# Editing a helical minibinder against an actinomycete cyclase

An arginine sits in a loop of our target, a cyclase from Actinomycetes. It shares the binding site with a hydrophobic patch, stretches of strand and a pair of aspartates.

The target sequence: MTQVQIECLVKGFPRQEVYETLKDADVYRRNAPDRVKSVETAASLDGKGAVTDWEVYFRNGLLAWSEQDFYDDEACVLSFEQIDGDFDTFEGSWVAADGDEPDEVKLVFRADFDFGVPSLESIVAPVAVRVLTQTMSNIVLQVFPGSSIVQ

The starting 70-residue minibinder: MEELEEEYKELEEKIREIEEKIEEYLKKFEESGGDDEELEEELIKMFNELKKLKRKLRKYKRKLKKMKKQ

This is the structural model for those sequences.
Amino acid sequence: MTQVQIECLVKGFPRQEVYETLKDADVYRRNAPDRVKSVETAASLDGKGAVTDWEVYFRNGLLAWSEQDFYDDEACVLSFEQIDGDFDTFEGSWVAADGDEPDEVKLVFRADFDFGVPSLESIVAPVAVRVLTQTMSNIVLQVFPGSSIVQ
Amino acid sequence: MEELEEEYKELEEKIREIEEKIEEYLKKFEESGGDDEELEEELIKMFNELKKLKRKLRKYKRKLKKMKKQ
């Protein structure tokens, strides 16, 4: 089991807008086209979630999966878990919370994953952590000018 | 049905073969002290190939399930 966590500080954007922007799956493809090969979303009829199909480049190869997204619009929480795909397990969330200052949003990305190849875990997991961290960090910095990554 | 089942079994064999090769290369990588960049790249290539094969296996498995349900 491998975990990634990215804490971001977003200034100058309302909390709801930060959440809604990251809820739009196409934002990831538009802001990381060299990483996201394709993304297709089918929103649920009740508006509380979606099924999203991903293809993501990984070290001269491809990772592909389908995930169930869950929207908690009141809490500004976007969570996800794999339905089927290249992971054994893959789940996580974006949480947008009020920061310490009035115009500040504390934005946290978390993911837990396992590729189901235990023999290669020590080699592949660190690479995946690095790729995911860099990709999500760069997207936040591009989409929200003036934001910063906290560790 | 019989052809699809044979293709599924052949794919399982290919997966086992690459898993054995991964174990062989991992031993060499560990013997190098974990610092051999060429072996690391080969292991990542085998990881990617393994994922591609497993994707294909999942597709065959779904086809076999549908055919058996009629």

Every structure and outcome here comes from computation, with nothing measured at the bench.

Initially, the binder's first helix rests I22, L26 and F29 against a target helix. Its second helix places E41 and I44 by that arginine, target R59, sets F47 in the hydrophobic patch, and offers R55, R58 and R62 to target D84 and D86. Each variant edits the current lead, the best binder design so far.

## 1. What happens with E41->R and F47->Q?

Computed binding falls sharply, and the binder has no reliable placement. Its E41 had formed a salt bridge with target R59, while F47 lay against target F58, F115, V117, L120 and V124. Charge repulsion and a polar amide in a greasy patch are both plausible causes.

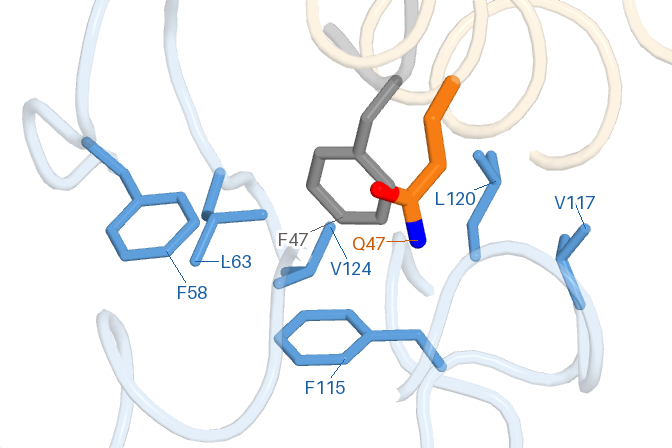
F47->Q, with the old side chain in gray, the new one in orange and target residues, including F58, F115 and L120, in blue. These views use one predicted model apiece and draw its polar contacts as dashes; only those that persist from model to model count as bonds in the text.

## 2. How do L43->I and I44->V fare?

The variant ranks far worse. On the second helix, I43 keeps leucine's contact with target I123 but loses L120, while V44 still touches target R59. Nearby, binder F47 loses target V117, and binder E40 takes over E41's salt bridge. Even conservative edits seem able to disturb this packing.

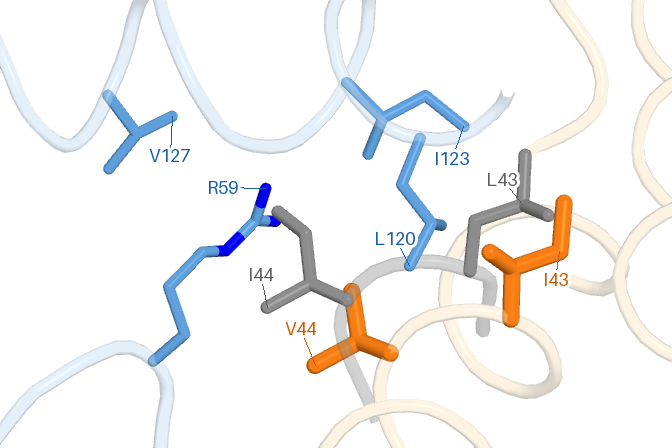
L43->I and I44->V beside target R59, L120, I123 and V127.

## 3. What about L26->F with F47->R?

This pair is predicted to bind much more weakly, with no dependable structure to inspect. Binder L26 had touched target S119 and L120, where a ring may fit poorly. Burying a charge in F47's hydrophobic seat looks costlier, though the effects cannot be separated.

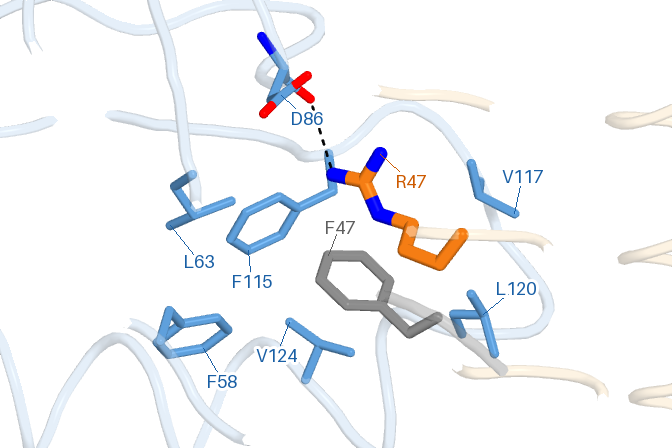
F47->R among target F58, F115, V117, L120 and V124.

## 4. What do K51->Y and R58->S do?

They are predicted to be very harmful, leaving the binder's position uncertain. Binder K51 had hydrogen bonded to the backbone of target D86 and F115, and binder R58 had paired with target D84 and D86. Removing positive charges beside those aspartates probably weakens the attraction.

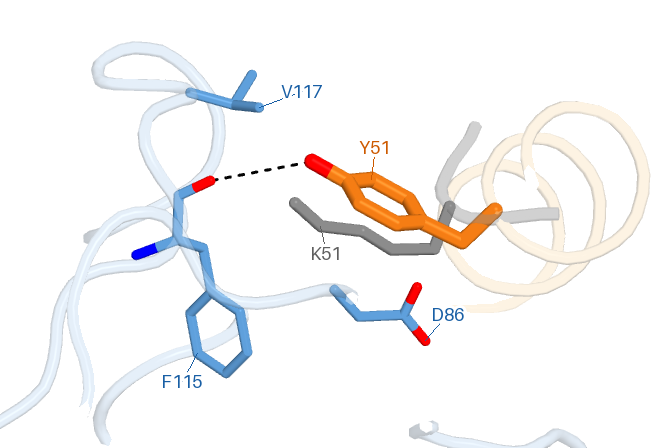
K51->Y near target D86, F115 and V117.

## 5. Where do F29->I and I44->V leave the design?

It ranks far below the current lead. Binder F29 had rested on target I123, which the smaller isoleucine does not consistently reach. V44 still meets target R59, but binder E41 loses its salt bridge, as in variant 2. Both edits trim hydrophobic surface, which may loosen the fit.

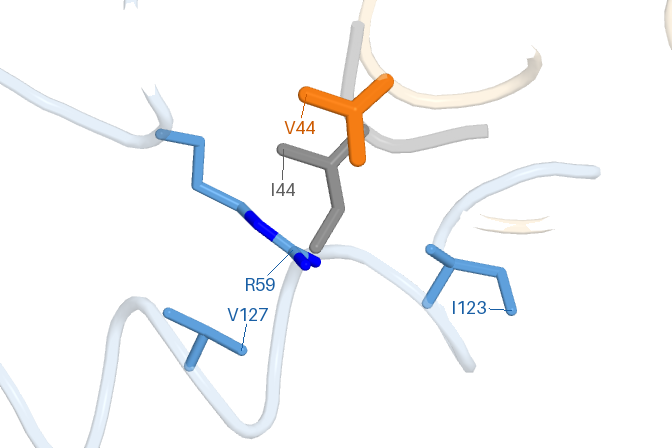
I44->V with target R59, I123 and V127.

## 6. What follows from E40->G and R55->I?

Computed binding drops steeply, and no clear docking emerges. Binder E40 had only grazed target I123, but glycine can destabilize a helix. Binder R55 had lain against target A64 and formed a salt bridge with D86, which isoleucine cannot replace.

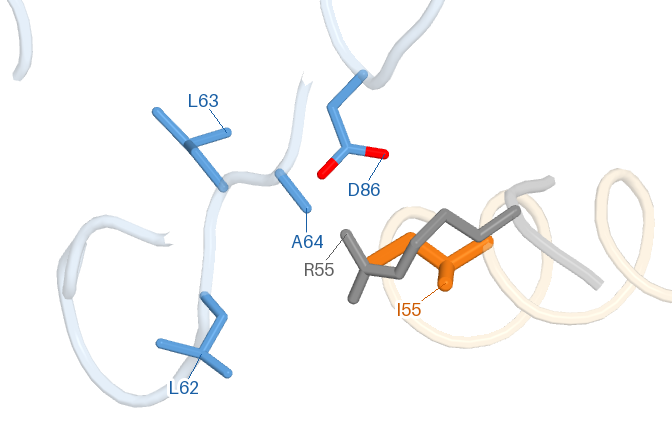
R55->I beside target L62, L63, A64 and D86.

## 7. How does the binder take L43->R and R58->P?

It ranks much worse and cannot be placed with confidence. Arginine brings charge to where binder L43 met target L120 and I123. Proline gives up R58's salt bridges and probably distorts the second helix. The starting design remains the current lead.

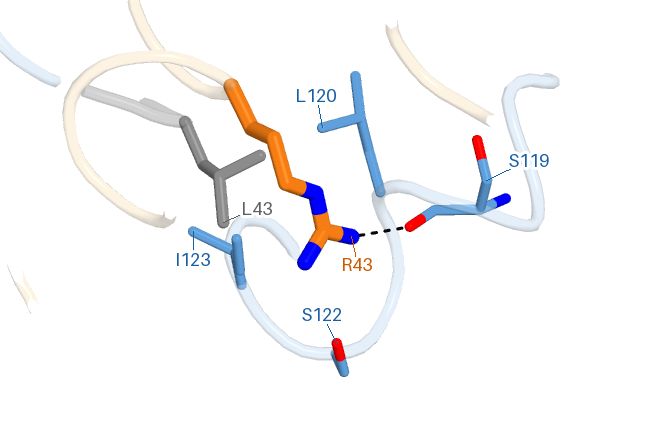
L43->R near target S119, L120, S122 and I123.

## 8. What happens with I44->W and K54->R?

Computed binding goes up. Binder I44 had leaned only on target R59, whereas tryptophan's broad ring also covers F58, I123, V124 and V127. Further along the second helix, K54 had just brushed target G116, and R54 now hydrogen bonds to the backbone of target F115 and G116.

Fuller hydrophobic packing and new polar anchoring could each contribute. Both edits are carried forward into the current lead.

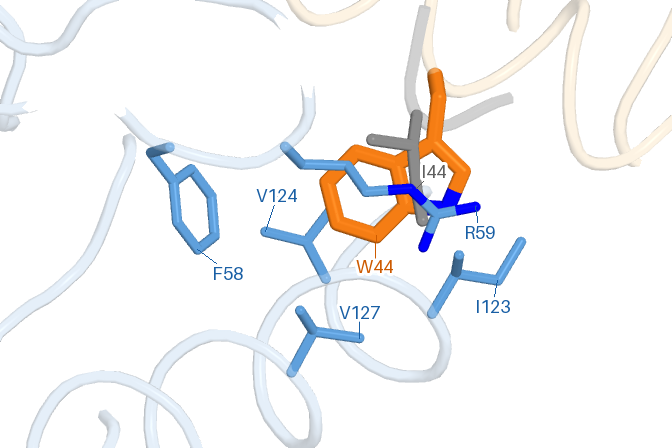
I44->W with target F58, R59, I123, V124 and V127.

## 9. What about R55->P with R58->E?

The variant is predicted to bind more weakly. Both binder arginines had formed salt bridges with the target's aspartates, and neither replacement holds a lasting contact. Binder R54 also loses its hydrogen bonds. Proline may bend the helix, while glutamate is probably repelled by the acidic surface.

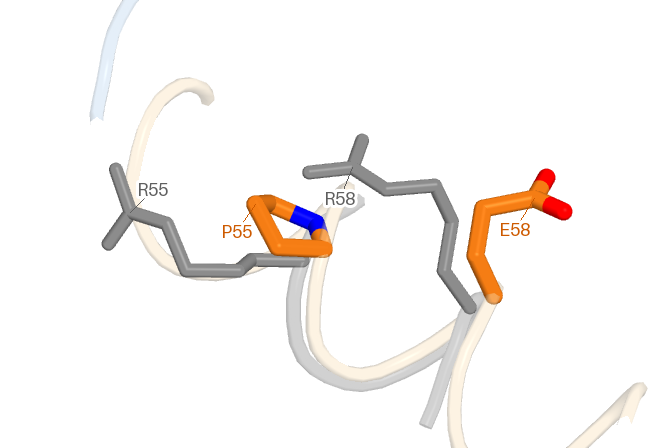
R55->P and R58->E, with the old binder laid onto the new pose and no target residue near enough to draw.

## 10. How do W44->F and N48->H fare?

They rank about level with the current lead and are not kept. F44 reaches the same target residues as tryptophan, suggesting that a smaller aromatic ring can serve here. Binder N48 had hydrogen bonded to the backbone of target R59. Histidine bonds to that of F58 instead and rests against target F58, G61 and L62, with no net gain for the pair.

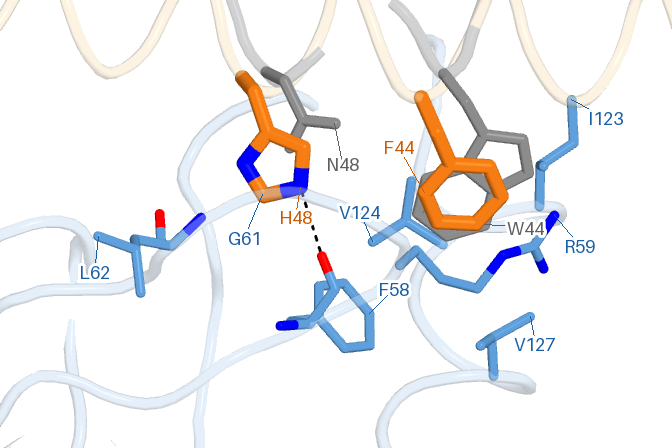
W44->F and N48->H by target F58, R59, G61, I123 and V124.

## 11. What do L26->T and K51->R do?

They are predicted to be harmless, and the current lead stays. T26 touches target S119 as leucine did. R51 preserves the positive charge and most of lysine's role in the current lead, hydrogen bonding to the backbone of target L62 and leaning on L63, though no longer on D86.

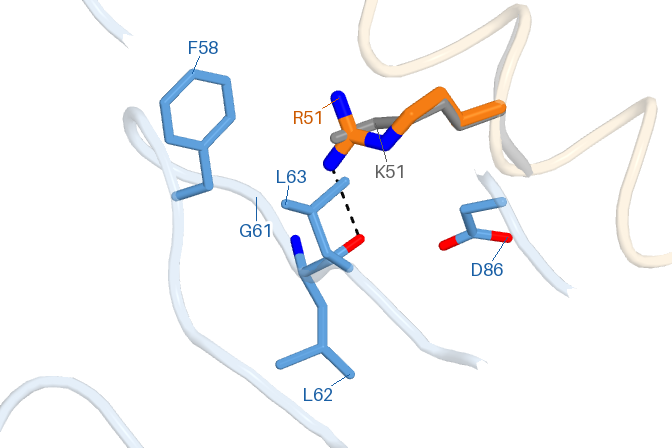
K51->R near target L62, L63 and D86.

## 12. What follows from E23->N and E41->Q?

Computed binding hardly moves, and neither edit is adopted. On the first helix, the shorter N23 gives up a hydrogen bond to target S119. On the second, neutral Q41 gives up the salt bridge with target R59. These links appear dispensable here, perhaps because water competes well for them.

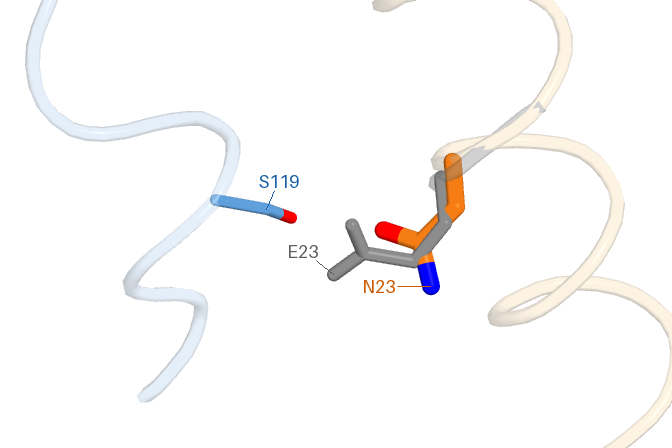
E23->N beside target S119.

## 13. Where do F47->L and R55->D leave the design?

It is predicted to bind far more weakly, without a trustworthy bound structure. Leucine is hydrophobic but offers less surface than binder F47 did to the patch around target F115. Aspartate puts a negative charge where binder R55 paired with target D86. Either could account for the loss.

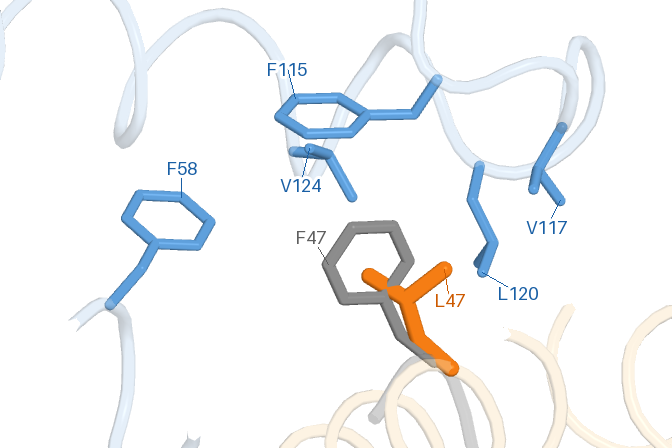
F47->L among target F58, F115, V117, L120 and V124.

## 14. How does the binder take F47->W and R58->S?

It ranks worse. W47 keeps most of phenylalanine's partners, trading target V117 for L63, which binder K51 no longer touches. S58 scarcely reaches target D84 and loses arginine's salt bridges and its hydrogen bond to target G85. That loss is the likelier cause, although the larger ring may contribute.

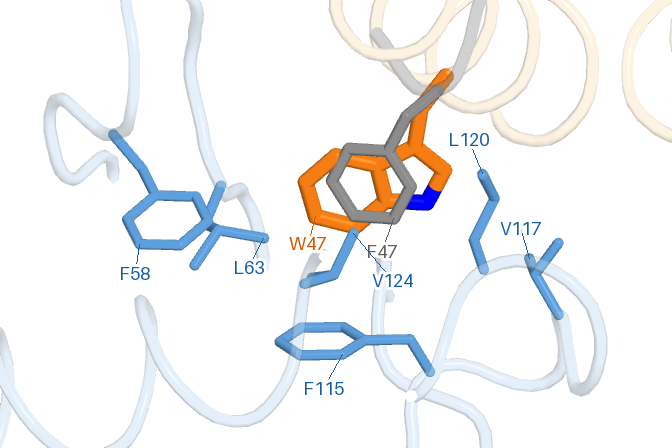
F47->W with target F58, L63, F115, V117, L120 and V124.

## 15. What about I22->M with L43->F?

Computed binding goes down a long way. M22 retains isoleucine's contact with target L120, and F43 extends from L120 to target I123 and V124, so their own contacts do not explain the result. Binder F47, however, loses target V117 and L120, hinting that the new ring crowds its neighbor.

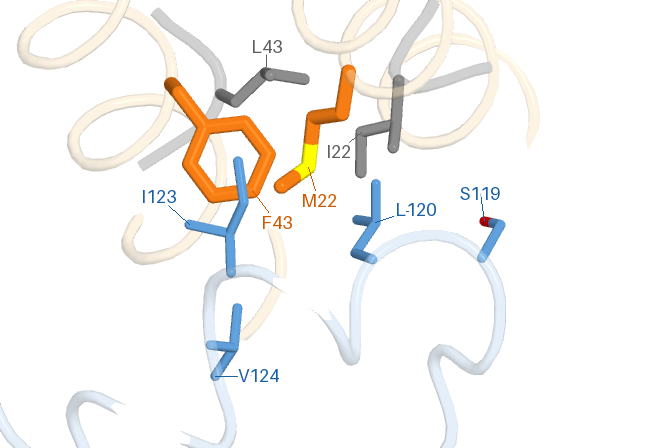
I22->M and L43->F beside target S119, L120, I123 and V124.

## 16. What do N48->M and K51->L do?

The variant is predicted to bind more tightly. Binder N48 and K51 had hydrogen bonded to the backbone of target R59 and L62, respectively. Now M48 lies across target F58, R59 and G61, and L51 meets target F115. Binder R55 picks up target A64, while F47 lets go of target F58.

Nonpolar side chains may suit these aromatic neighbors because they shed water more cheaply than polar ones. Neither edit is tested alone, and both join the current lead.

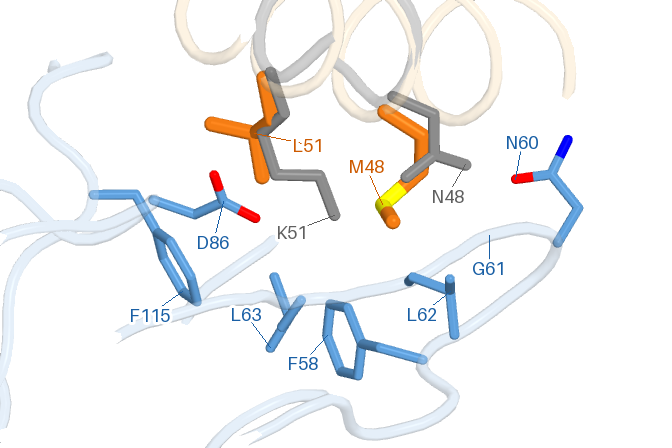
N48->M and K51->L near target F58, G61, L62, L63 and F115.

## 17. How do L57->A and L64->I fare?

The ranking is essentially unchanged, so the current lead stands. Both positions lie late in the binder's second helix and make no lasting target contact before or after, which probably explains the indifference.

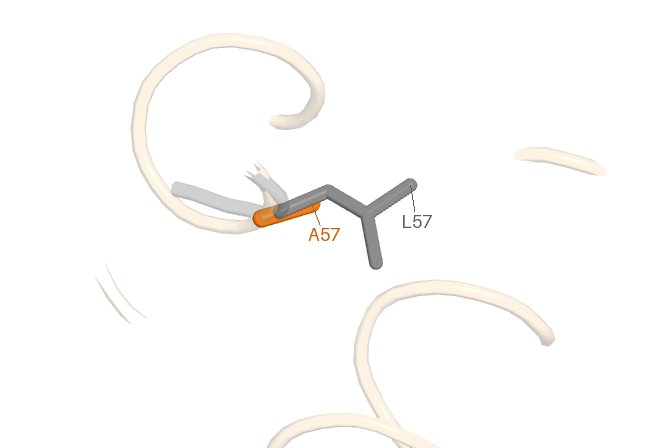
L57->A, with no target residue close enough to show.

## 18. What happens with K14->Q and E40->L?

The edits are predicted to be neutral and are not retained. Position 14, on the first helix, engages the target with neither side chain. L40 settles against target I123, which glutamate only skimmed, but that added contact brings no evident benefit.

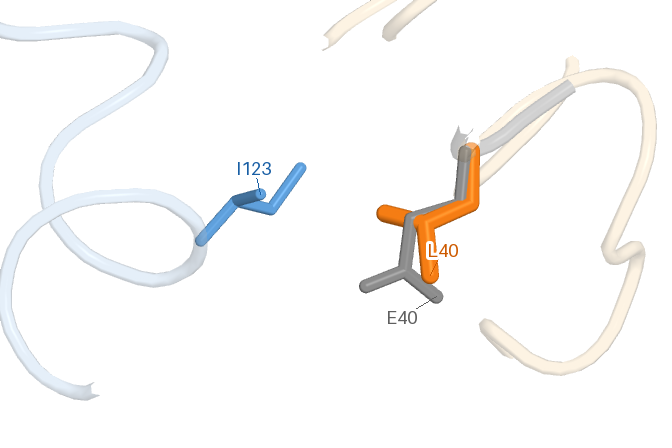
E40->L next to target I123.

## 19. What follows from F47->L and L50->P?

The variant ranks far worse. L47 holds target L120 and V124 but loses F115 and V117, and P50 drops leucine's contact with target V117. The smaller side chain probably underfills the patch, while proline may disrupt the middle of the binding helix.

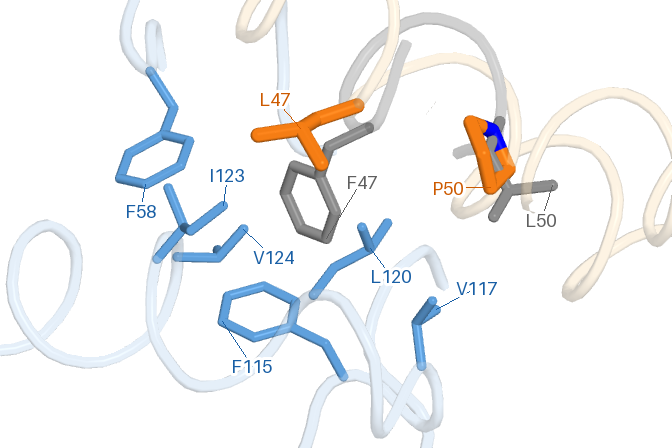
F47->L and L50->P among target F115, V117, L120 and V124.

## The resulting design

The best design overall is variant 16, which ranks better than the start and carries I44->W, N48->M, K51->L and K54->R.

Its sequence: MEELEEEYKELEEKIREIEEKIEEYLKKFEESGGDDEELEEELWKMFMELLKLRRKLRKYKRKLKKMKKQ

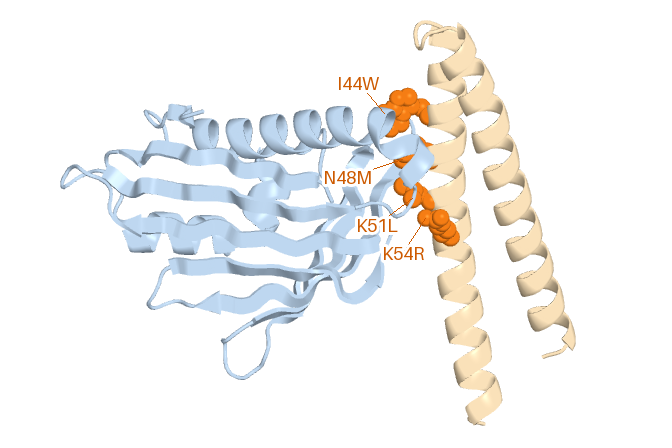
The whole final complex, with the target in pale blue, the binder in pale orange and side chains that differ from the start as orange spheres.

## What this target wants from a binder

The predictions favor a hydrophobic center on the binder's second helix. F47 lies against target F115, V117, L120 and V124, and every variant replacing it ranks worse, though always alongside another edit. An aromatic at binder position 44, tryptophan or apparently phenylalanine, spans from target F58 and R59 to the target helix. Binder M48, L50 and L51 extend this nonpolar face, with I22, F29 and L43 supporting it along the target helix.

Beyond that center, the predictions favor arginines: binder R54 for the backbone of target F115 and G116, and binder R55, R58 and R62 for target D84 and D86. The polar contacts of binder E23 and E41 seem to matter less.

Since all edits come in pairs, the cautions are inferences. The predictions argue against polar or smaller side chains at binder position 47, reshaping L43, shrinking position 44 to valine, removing the positive charge at 55 or 58, and putting proline or glycine into the second helix.